# Fitting a nanobody to a DUF3006 family protein

A lone lysine supplies the only positive charge in this site, a patch of acidic, small polar and hydrophobic residues on a DUF3006 family protein from Natronomonas. The binder is a 113-residue nanobody. All structures and binding effects described here are computed, not measured.

Target sequence: MTLEGTYTGTVDRITGGTAVCLVEDDGETVAERRVPVEDLPAGTAAGDVCSFTFDGGTLVGIKASPERTAERRRRLRERFEALSEPLDGTQEENG

Starting nanobody: QVQLVESGGGLVQPGRSLRLSCAASGYTFSILPFAWYRQAPGKQRELVASIFPRGTTNYADSVKGRFTISRDNGKNTVYLQMNSLKPEDTAVYYCNVVGDDYWGQGTQVTVSS

The two are predicted to dock like this:
Amino acid sequence: MTLEGTYTGTVDRITGGTAVCLVEDDGETVAERRVPVEDLPAGTAAGDVCSFTFDGGTLVGIKASPERTAERRRRLRERFEALSEPLDGTQEENG
Amino acid sequence: QVQLVESGGGLVQPGRSLRLSCAASGYTFSILPFAWYRQAPGKQRELVASIFPRGTTNYADSVKGRFTISRDNGKNTVYLQMNSLKPEDTAVYYCNVVGDDYWGQGTQVTVSS
């Protein structure tokens, strides 16, 4: 697959000086890239959202997307809170 | 307010060299990737070279071995050393923060025998 242009992606994990980044198109992961940590924007952590720019399949730039990072974190928090809401007659047993 | 100012272009004979400069202001320069693009009349703008904040570079095949991109984070400046220039290198050259939508005026390079 040849990537061209700018895509949103997430830093999935950082291990041993290498970041594994998941590149997304239209809400679907379309590629995985291994990126040296030093090529990430300074201060980037796992879970952060970045924009990834490709030319002819070559990754040529990475920029932080702090707005999208905050949006992703908010969305995940909302889903967690919805799943954790008590139901009438909740049957949790303390052991 | 952001600003990108390209300079160093000119009219040169084939085989000669030019060095382009791009002065950037209003950016957090040291954390951003930069690139040089070029656009010849009637053609799409194309990537020439890119450079990551810590110096990783990429080049278009047509310029590999002849052009060198570099950066000076202390001066907020990106450079393009262009050696062994050919008529097909004739274009307006632009620097840009990779993936950004702001563009300067560019600098004209004309290579003519």
């Amino acid at each position: 697959m040849t990537l061209e242009g700018t895509y949103t992606g997430t830093v999935d994990r950082i291990t041993g000086g290498t970041a594994v980044c998941l590149v997304e198109d239209d809400g679907e992961t379309v590629a995985e890239r291994r990126v040296p940590v030093e090529d990430l924007p300074a201060g980037t952590a796992a879970g952060d959202v970045c924009s990834f720019t490709f030319d002819g399949g070559t990754l040529v730039g990475i920029k932080a997307s702090p707005e999208r990072t905050a949006e992703r974190r908010r969305r995940l928090r909302e889903r967690f809170e919805a799943l954790s809401e008590p139901l009438d007659g909740t049957q949790e047993e303390n052991g | 307010q952001v600003q990108l100012v390209e300079s160093g272009g000119g009219l040169v004979q084939p085989g000669r060299s030019l060095r382009l400069s791009c002065a950037a202001s209003g950016y957090t320069f040291s954390i951003l990737p930069f690139a040089w693009y070029r656009q010849a009349p009637g053609k799409q703008r194309e990537l020439v070279a890119s450079i990551f904040p810590r110096g990783t570079t990429n080049y278009a095949d047509s310029v590999k071995g002849r052009f060198t991109i570099s950066r000076d984070n202390g001066k907020n400046t990106v450079y393009l050393q262009m050696n062994s220039l050919k008529p097909e290198d004739t274009a307006v050259y632009y620097c840009n923060v990779v993936g950004d939508d702001y563009w300067g005026q560019g600098t004209q390079v004309t290579v003519s025998s």

Numbering runs sequentially along each chain rather than by an antibody scheme. Residues belong to the binder unless labelled as the target's.

That lysine, target Lys63, meets Leu32 and Pro33 of the first binding loop (CDR1) and Asp100 of the third (CDR3). The second loop, CDR2, covers the target strand around Val60 and Gly61 and reaches the target's helical Glu38 and Asp39. Each trial alters the working design, meaning the best so far.

## Trial 1: Gln54 and Ala99

Relative to the starting design, glutamine in place of Arg54 and alanine in place of Gly99 make the predicted interaction far weaker. Arg54 rests against target Glu38, while Gly99 grazes target Thr6, Thr53 and Lys63. Losing a positive charge or crowding CDR3 could be responsible, but the variant has no reliable pose to inspect.

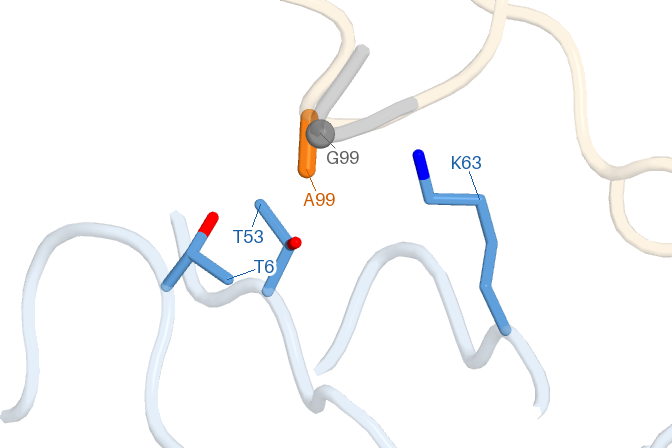
Alanine in place of Gly99, overlaid on the earlier pose near target Thr6, Thr53 and Lys63, with old in gray, new in orange and target residues in blue. The close-ups each come from a single predicted structure, whose polar contacts are dashed; only those that persist from model to model count as bonds in the text.

## Trial 2: Ile54 and Asp99

For predicted binding, isoleucine in place of Arg54 with aspartate in place of Gly99 is highly detrimental. No dependable complex emerges. Both substitutions make the binder more negative, which may suit this acidic surface poorly.

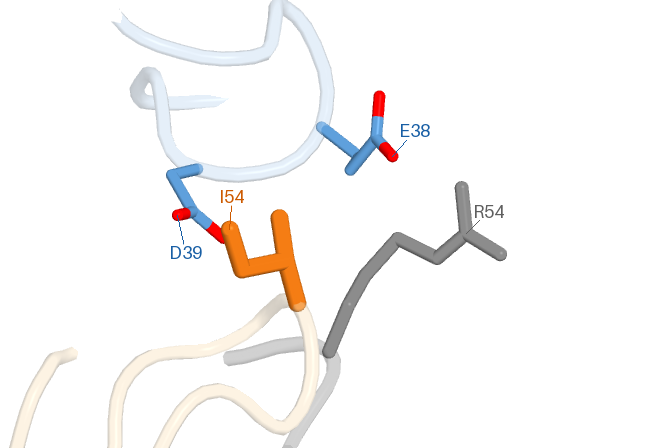
Isoleucine in place of Arg54, overlaid near target Glu38 and Asp39.

## Trial 3: Ser33 and Ser101

The change is serine in place of both Pro33 and Asp101, and the modelled hold becomes far looser. Pro33 lies against target Gly61, Ile62 and Lys63, whereas Asp101 has no lasting partner there. Losing proline's rigid, nonpolar ring is a plausible cause, though the new contacts are uncertain.

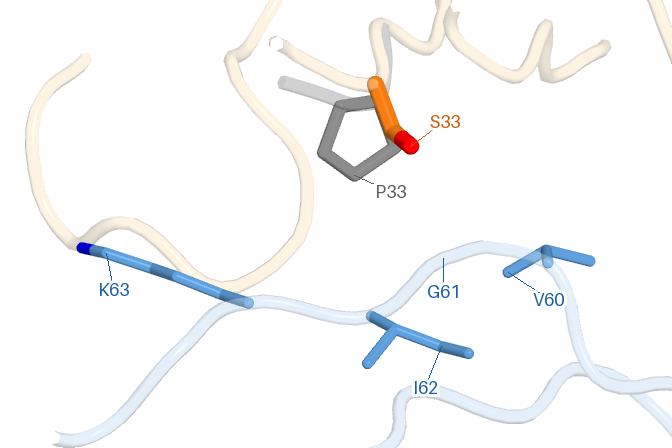
Serine in place of Pro33, beside target Val60, Gly61, Ile62 and Lys63.

## Trial 4: Arg50 and Met52

In predicted binding, arginine in place of Ser50 with methionine in place of Phe52 is a large step backward. Ser50 sits against target Val60, and Phe52 spans target Asp39 and Leu59 through Ile62. The variant cannot be placed confidently; arginine may be too long, and flexible methionine may imitate a flat ring poorly.

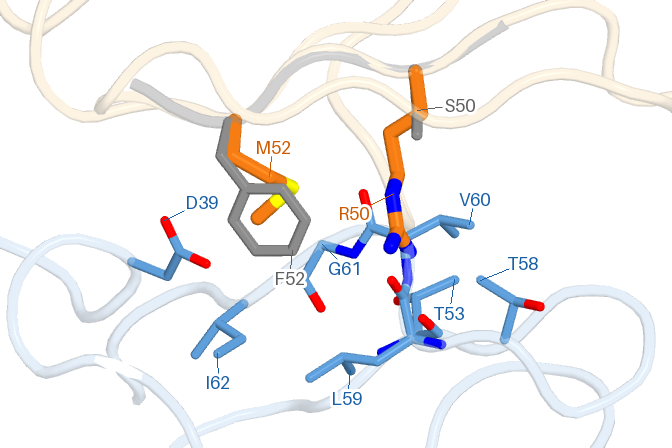
Binder Arg50 and Met52, overlaid near target Asp39 and Thr58 through Ile62.

## Trial 5: Val33 and His50

Compared with the working design, valine in place of Pro33 and histidine in place of Ser50 make the computed interaction much weaker. Both original residues lie directly against the target strand. A branched side chain or an added ring could disturb that fit, although no trustworthy pose confirms it.

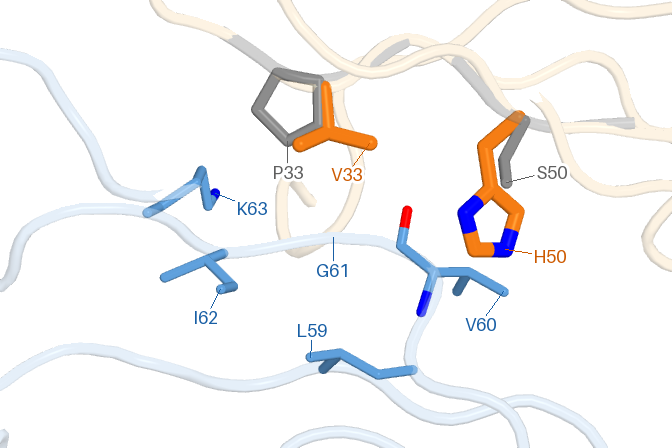
Binder Val33 and His50, overlaid along target Leu59 through Lys63.

## Trial 6: Ser56 and Tyr58

For binding, serine in place of Thr56 with tyrosine in place of Asn58 is predicted to be beneficial. Ser56 keeps the hydrogen bond to target Asp39, and Tyr58 touches target Thr58 and Val60, as asparagine does. The broader ring probably covers their methyl groups better, though neither CDR2 substitution is tested alone. Both enter the working design.

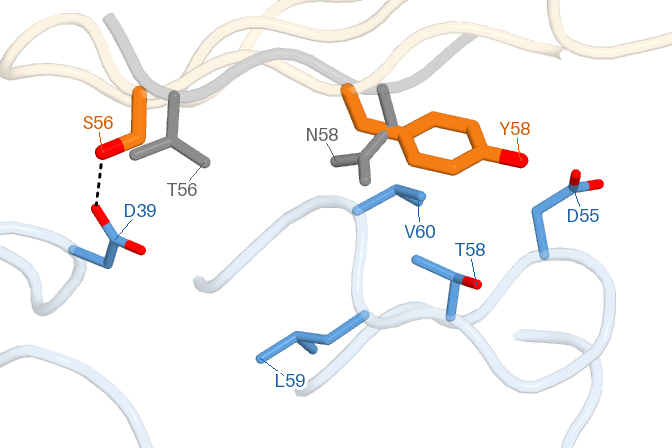
Binder Ser56 and Tyr58, with target Asp39, Thr58 and Val60.

## Trial 7: Ser52 and Phe58

With serine in place of Phe52 and phenylalanine in place of Tyr58, the expected hold is far looser. Serine removes the ring lying across target Leu59 through Ile62, while phenylalanine removes just a hydroxyl. The former seems the greater loss, but the binder's placement is unresolved.

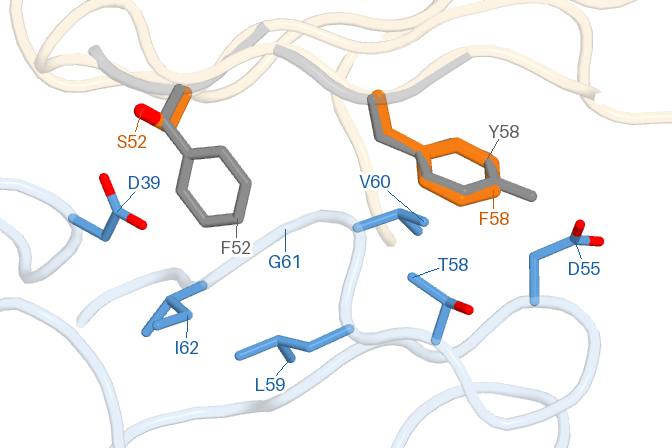
Binder Ser52 and Phe58, overlaid near target Asp39 and Thr58 through Ile62.

## Trial 8: Met50 and Leu58

In modelled binding, methionine in place of Ser50 with leucine in place of Tyr58 is a major setback. In the working design, Ser50 both touches target Val60 and hydrogen-bonds to its backbone. Methionine lacks the hydroxyl, and leucine lacks tyrosine's flat face. Either might explain why no convincing pose appears.

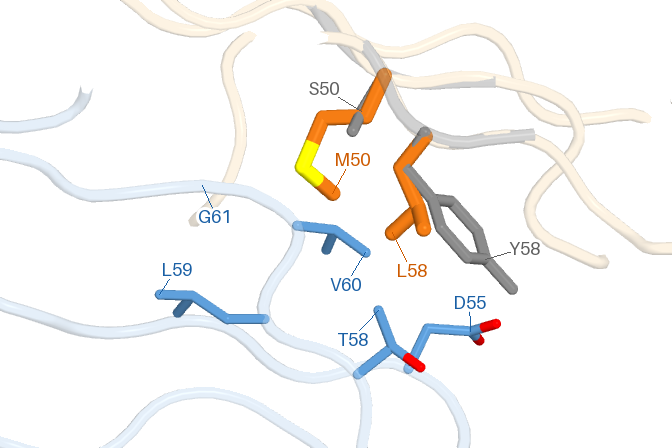
Binder Met50 and Leu58, overlaid near target Thr58 through Gly61.

## Trial 9: Ser33 and Asn58

Relative to the working design, serine in place of Pro33 and asparagine in place of Tyr58 make the predicted interaction far weaker. Ser33 only brushes the strand. Asn58 still touches target Thr58 and gains a hydrogen bond to the target's Leu59 backbone, but leaves target Val60. Leu32 also loses target Lys63, and Ser50 its hydrogen bond. The new bond apparently cannot repay this wider loosening.

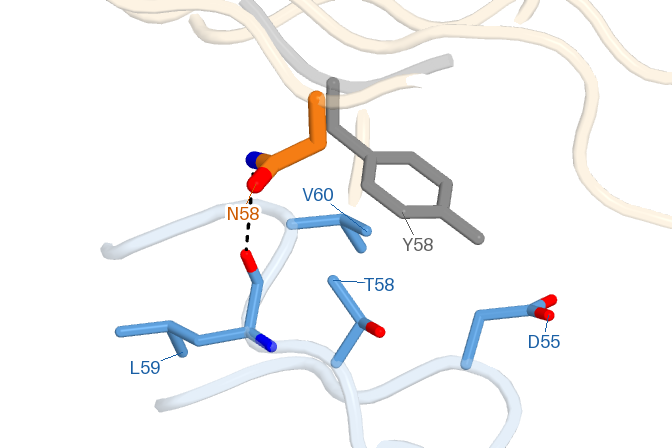
Asparagine in place of Tyr58, beside target Asp55, Thr58, Leu59 and Val60.

## Trial 10: Ala32 and Ser99

For computed binding, alanine in place of Leu32 with serine in place of Gly99 is strongly detrimental. Leu32 leans on target Lys63, whose long hydrocarbon stem can accept nonpolar partners. Alanine may fall short of it, and serine may restrict CDR3; the new geometry is too uncertain to tell.

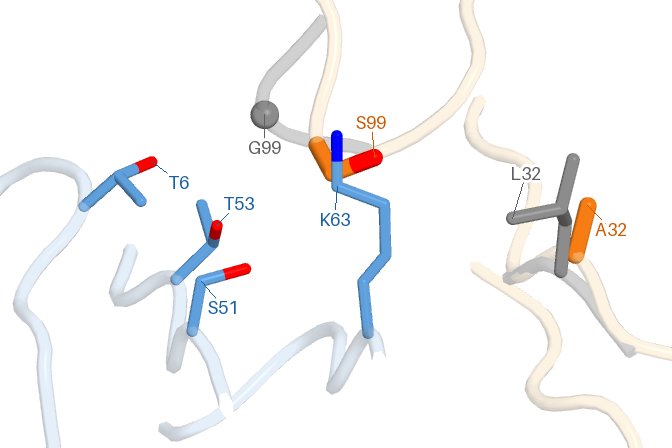
Binder Ala32 and Ser99, overlaid near target Thr6, Thr53 and Lys63.

## Trial 11: Asp31 and Thr56

The change is aspartate in place of Ile31 and threonine in place of Ser56, and the predicted hold tightens. Ile31 has no steady target contact, whereas Asp31 meets target Pro41 and hydrogen-bonds to the backbone of target Ala42. A carboxylate is well suited to accepting a bond from a loop's exposed amide.

The restored Thr56 keeps the bond to target Asp39 and adds packing against it, while Arg54 gains a hydrogen bond to the target's Leu40 backbone. Either substitution may contribute, and both are carried forward.

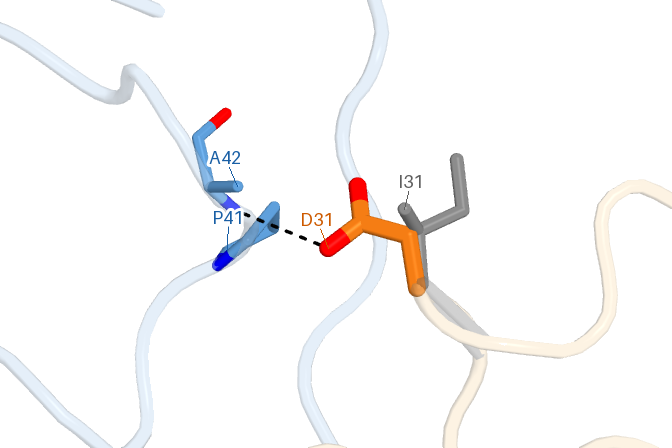
Aspartate in place of Ile31, beside target Pro41 and Ala42.

## Trial 12: Arg31 and Arg33

In expected binding, arginine in place of both Asp31 and Pro33 is a long step backward. No reliable pose results. Arginine's side chain cannot accept a hydrogen bond from target Ala42, and it may crowd the strand where proline fits. Positive charge alone seems insufficient, even against an acidic target.

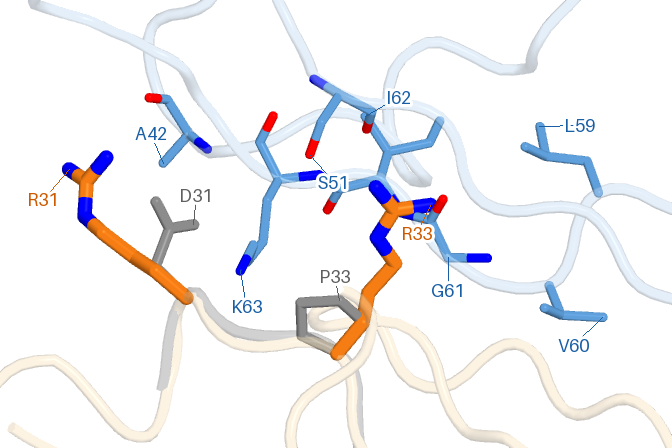
Binder Arg31 and Arg33, overlaid near target Ala42 and Leu59 through Lys63.

## Trial 13: Thr31 and Asn58

Against the working design, threonine in place of Asp31 and asparagine in place of Tyr58 make the modelled interaction weaker. Thr31 lets go of target Pro41 and Ala42, and Asn58 merely skims the strand. Ser50 and framework Leu47 both lose target Val60, suggesting that neighbouring contacts support one another.

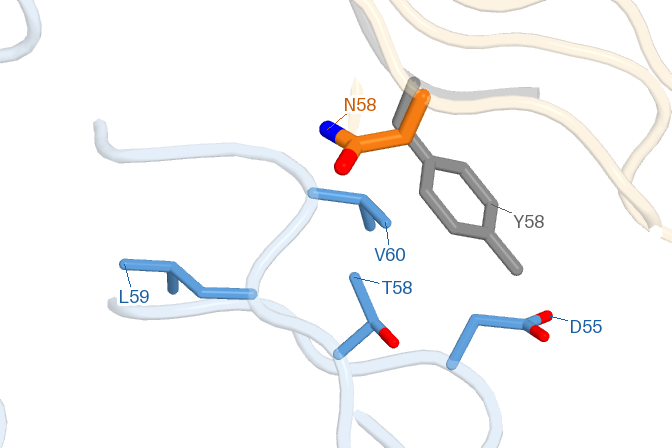
Asparagine in place of Tyr58, with target Asp55 and Thr58 through Val60.

## Trial 14: Asn54 and Leu58

For predicted binding, asparagine in place of Arg54 with leucine in place of Tyr58 is very detrimental. Arg54 hydrogen-bonds to the backbone of target Glu38 and Leu40, a reach that asparagine probably lacks. Leucine may also cover target Val60 less well, but the variant's contacts remain unknown.

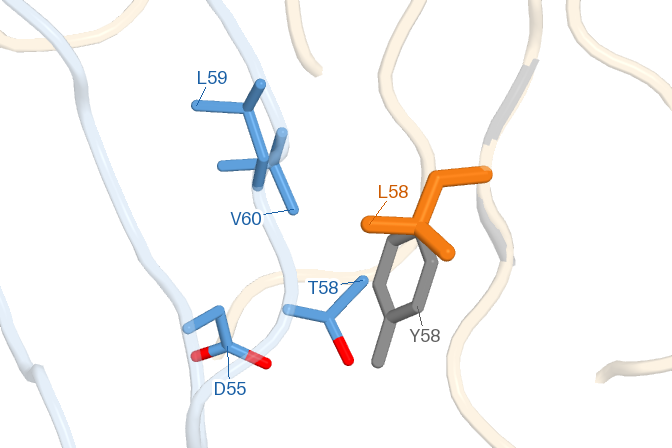
Leucine in place of Tyr58, overlaid near target Thr58, Leu59 and Val60.

## Trial 15: Ala52 and Arg58

With alanine in place of Phe52 and arginine in place of Tyr58, the computed hold is much looser. Ala52 retains only target Asp39, and Arg58 scarcely reaches target Leu59. Val98 gains a backbone hydrogen bond to target Lys63, seemingly poor compensation for stripping both aromatic rings from the strand.

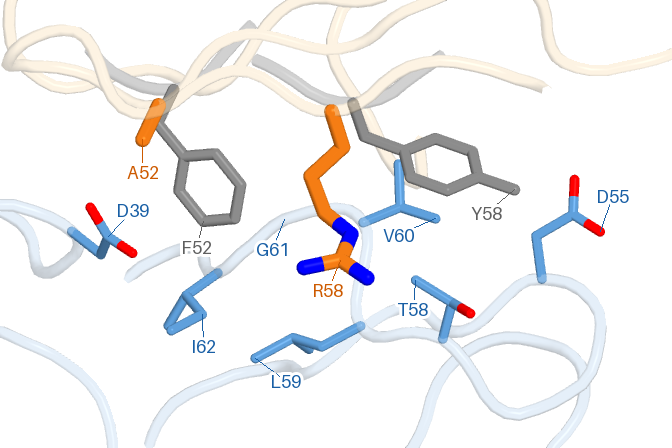
Binder Ala52 and Arg58, with target Asp39 and Thr58 through Ile62.

## Trial 16: Ile98 and Ser99

In predicted binding, isoleucine in place of Val98 with serine in place of Gly99 is a large loss. Ile98 keeps valine's contacts with target Thr53, Val60 and Gly61, Ser99 settles against target Thr6, and Val97 reaches target Lys63. However, Asp31 loses target Pro41 and Ala42, and Leu32 loses target Lys63. Extra bulk in CDR3 may tilt CDR1 away.

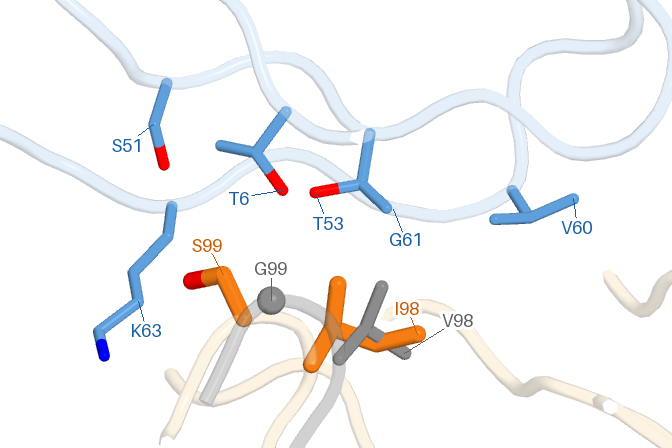
Binder Ile98 and Ser99, with target Thr6, Thr53, Val60 and Lys63.

## Trial 17: Asn52 and Phe58

Relative to the working design, asparagine in place of Phe52 and phenylalanine in place of Tyr58 make the expected interaction far weaker. The pose is indeterminate, but a small amide probably cannot replace the ring over target Gly61. Phe58 again accompanies the loss of Phe52, so the value of tyrosine's hydroxyl stays unknown.

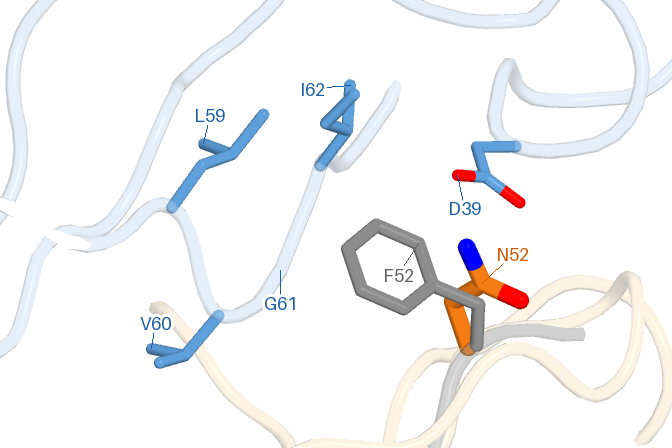
Asparagine in place of Phe52, overlaid near target Asp39 and Leu59 through Ile62.

## Trial 18: Met32 and Thr98

For modelled binding, methionine in place of Leu32 with threonine in place of Val98 is detrimental. Met32 still touches target Lys63. Thr98 keeps target Thr53 but loses target Val60 and Gly61, and Asp31 detaches from the target loop. Threonine resembles valine in shape, yet its hydroxyl may suit this nonpolar spot less well.

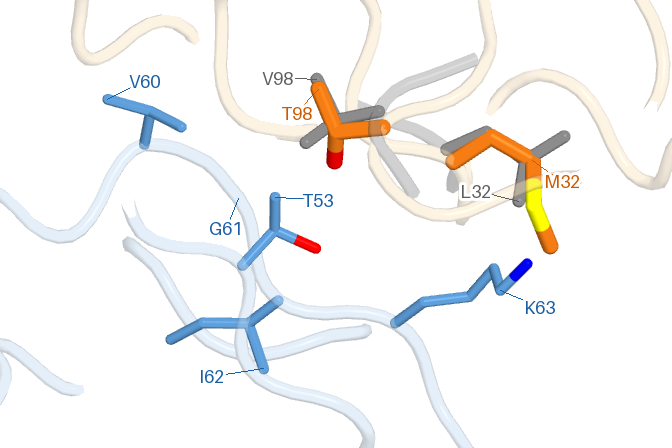
Binder Met32 and Thr98, with target Thr53, Val60, Gly61 and Lys63.

## Trial 19: Ile54 and Gly100

The change is isoleucine in place of Arg54 and glycine in place of Asp100, and the predicted hold becomes far looser. Isoleucine has no side-chain donors for the backbone of target Glu38 and Leu40, and glycine cannot form aspartate's salt bridge with target Lys63. Either loss could matter, and no credible pose distinguishes them.

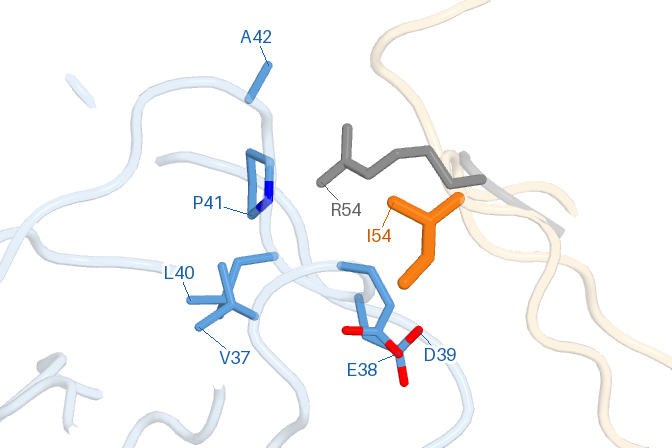
Isoleucine in place of Arg54, overlaid near target Val37 through Ala42.

## What this target wants from a binder

The best design is the one from trial 11: QVQLVESGGGLVQPGRSLRLSCAASGYTFSDLPFAWYRQAPGKQRELVASIFPRGTTYYADSVKGRFTISRDNGKNTVYLQMNSLKPEDTAVYYCNVVGDDYWGQGTQVTVSS

It differs from the start only by aspartate in place of Ile31 and tyrosine in place of Asn58. It is predicted to bind far better, with a confidently modelled interface.

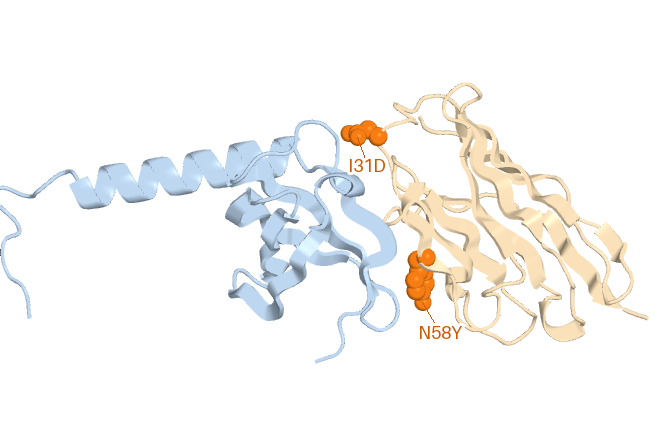
The final complex, with the target pale blue, the binder pale orange and the substituted Asp31 and Tyr58 as orange spheres.

The predictions favor close cover of the target strand from Thr58 to Lys63: aromatic Phe52 and Tyr58, rigid Pro33, small hydroxyl-bearing Ser50, and nonpolar Leu32, Leu47 and Val98. Around that core, they favor well-placed polar groups: Asp31 for the target's Ala42 backbone, Arg54 for the backbone of target Glu38 and Leu40, a hydroxyl at position 56 for target Asp39, and Asp100 for target Lys63.

They disfavor removing the CDR2 rings, replacing Pro33 or Arg54, enlarging Ser50 or Gly99, and gaining CDR3 contacts at CDR1's expense. Because every trial pairs its substitutions, these preferences for individual positions remain inferences.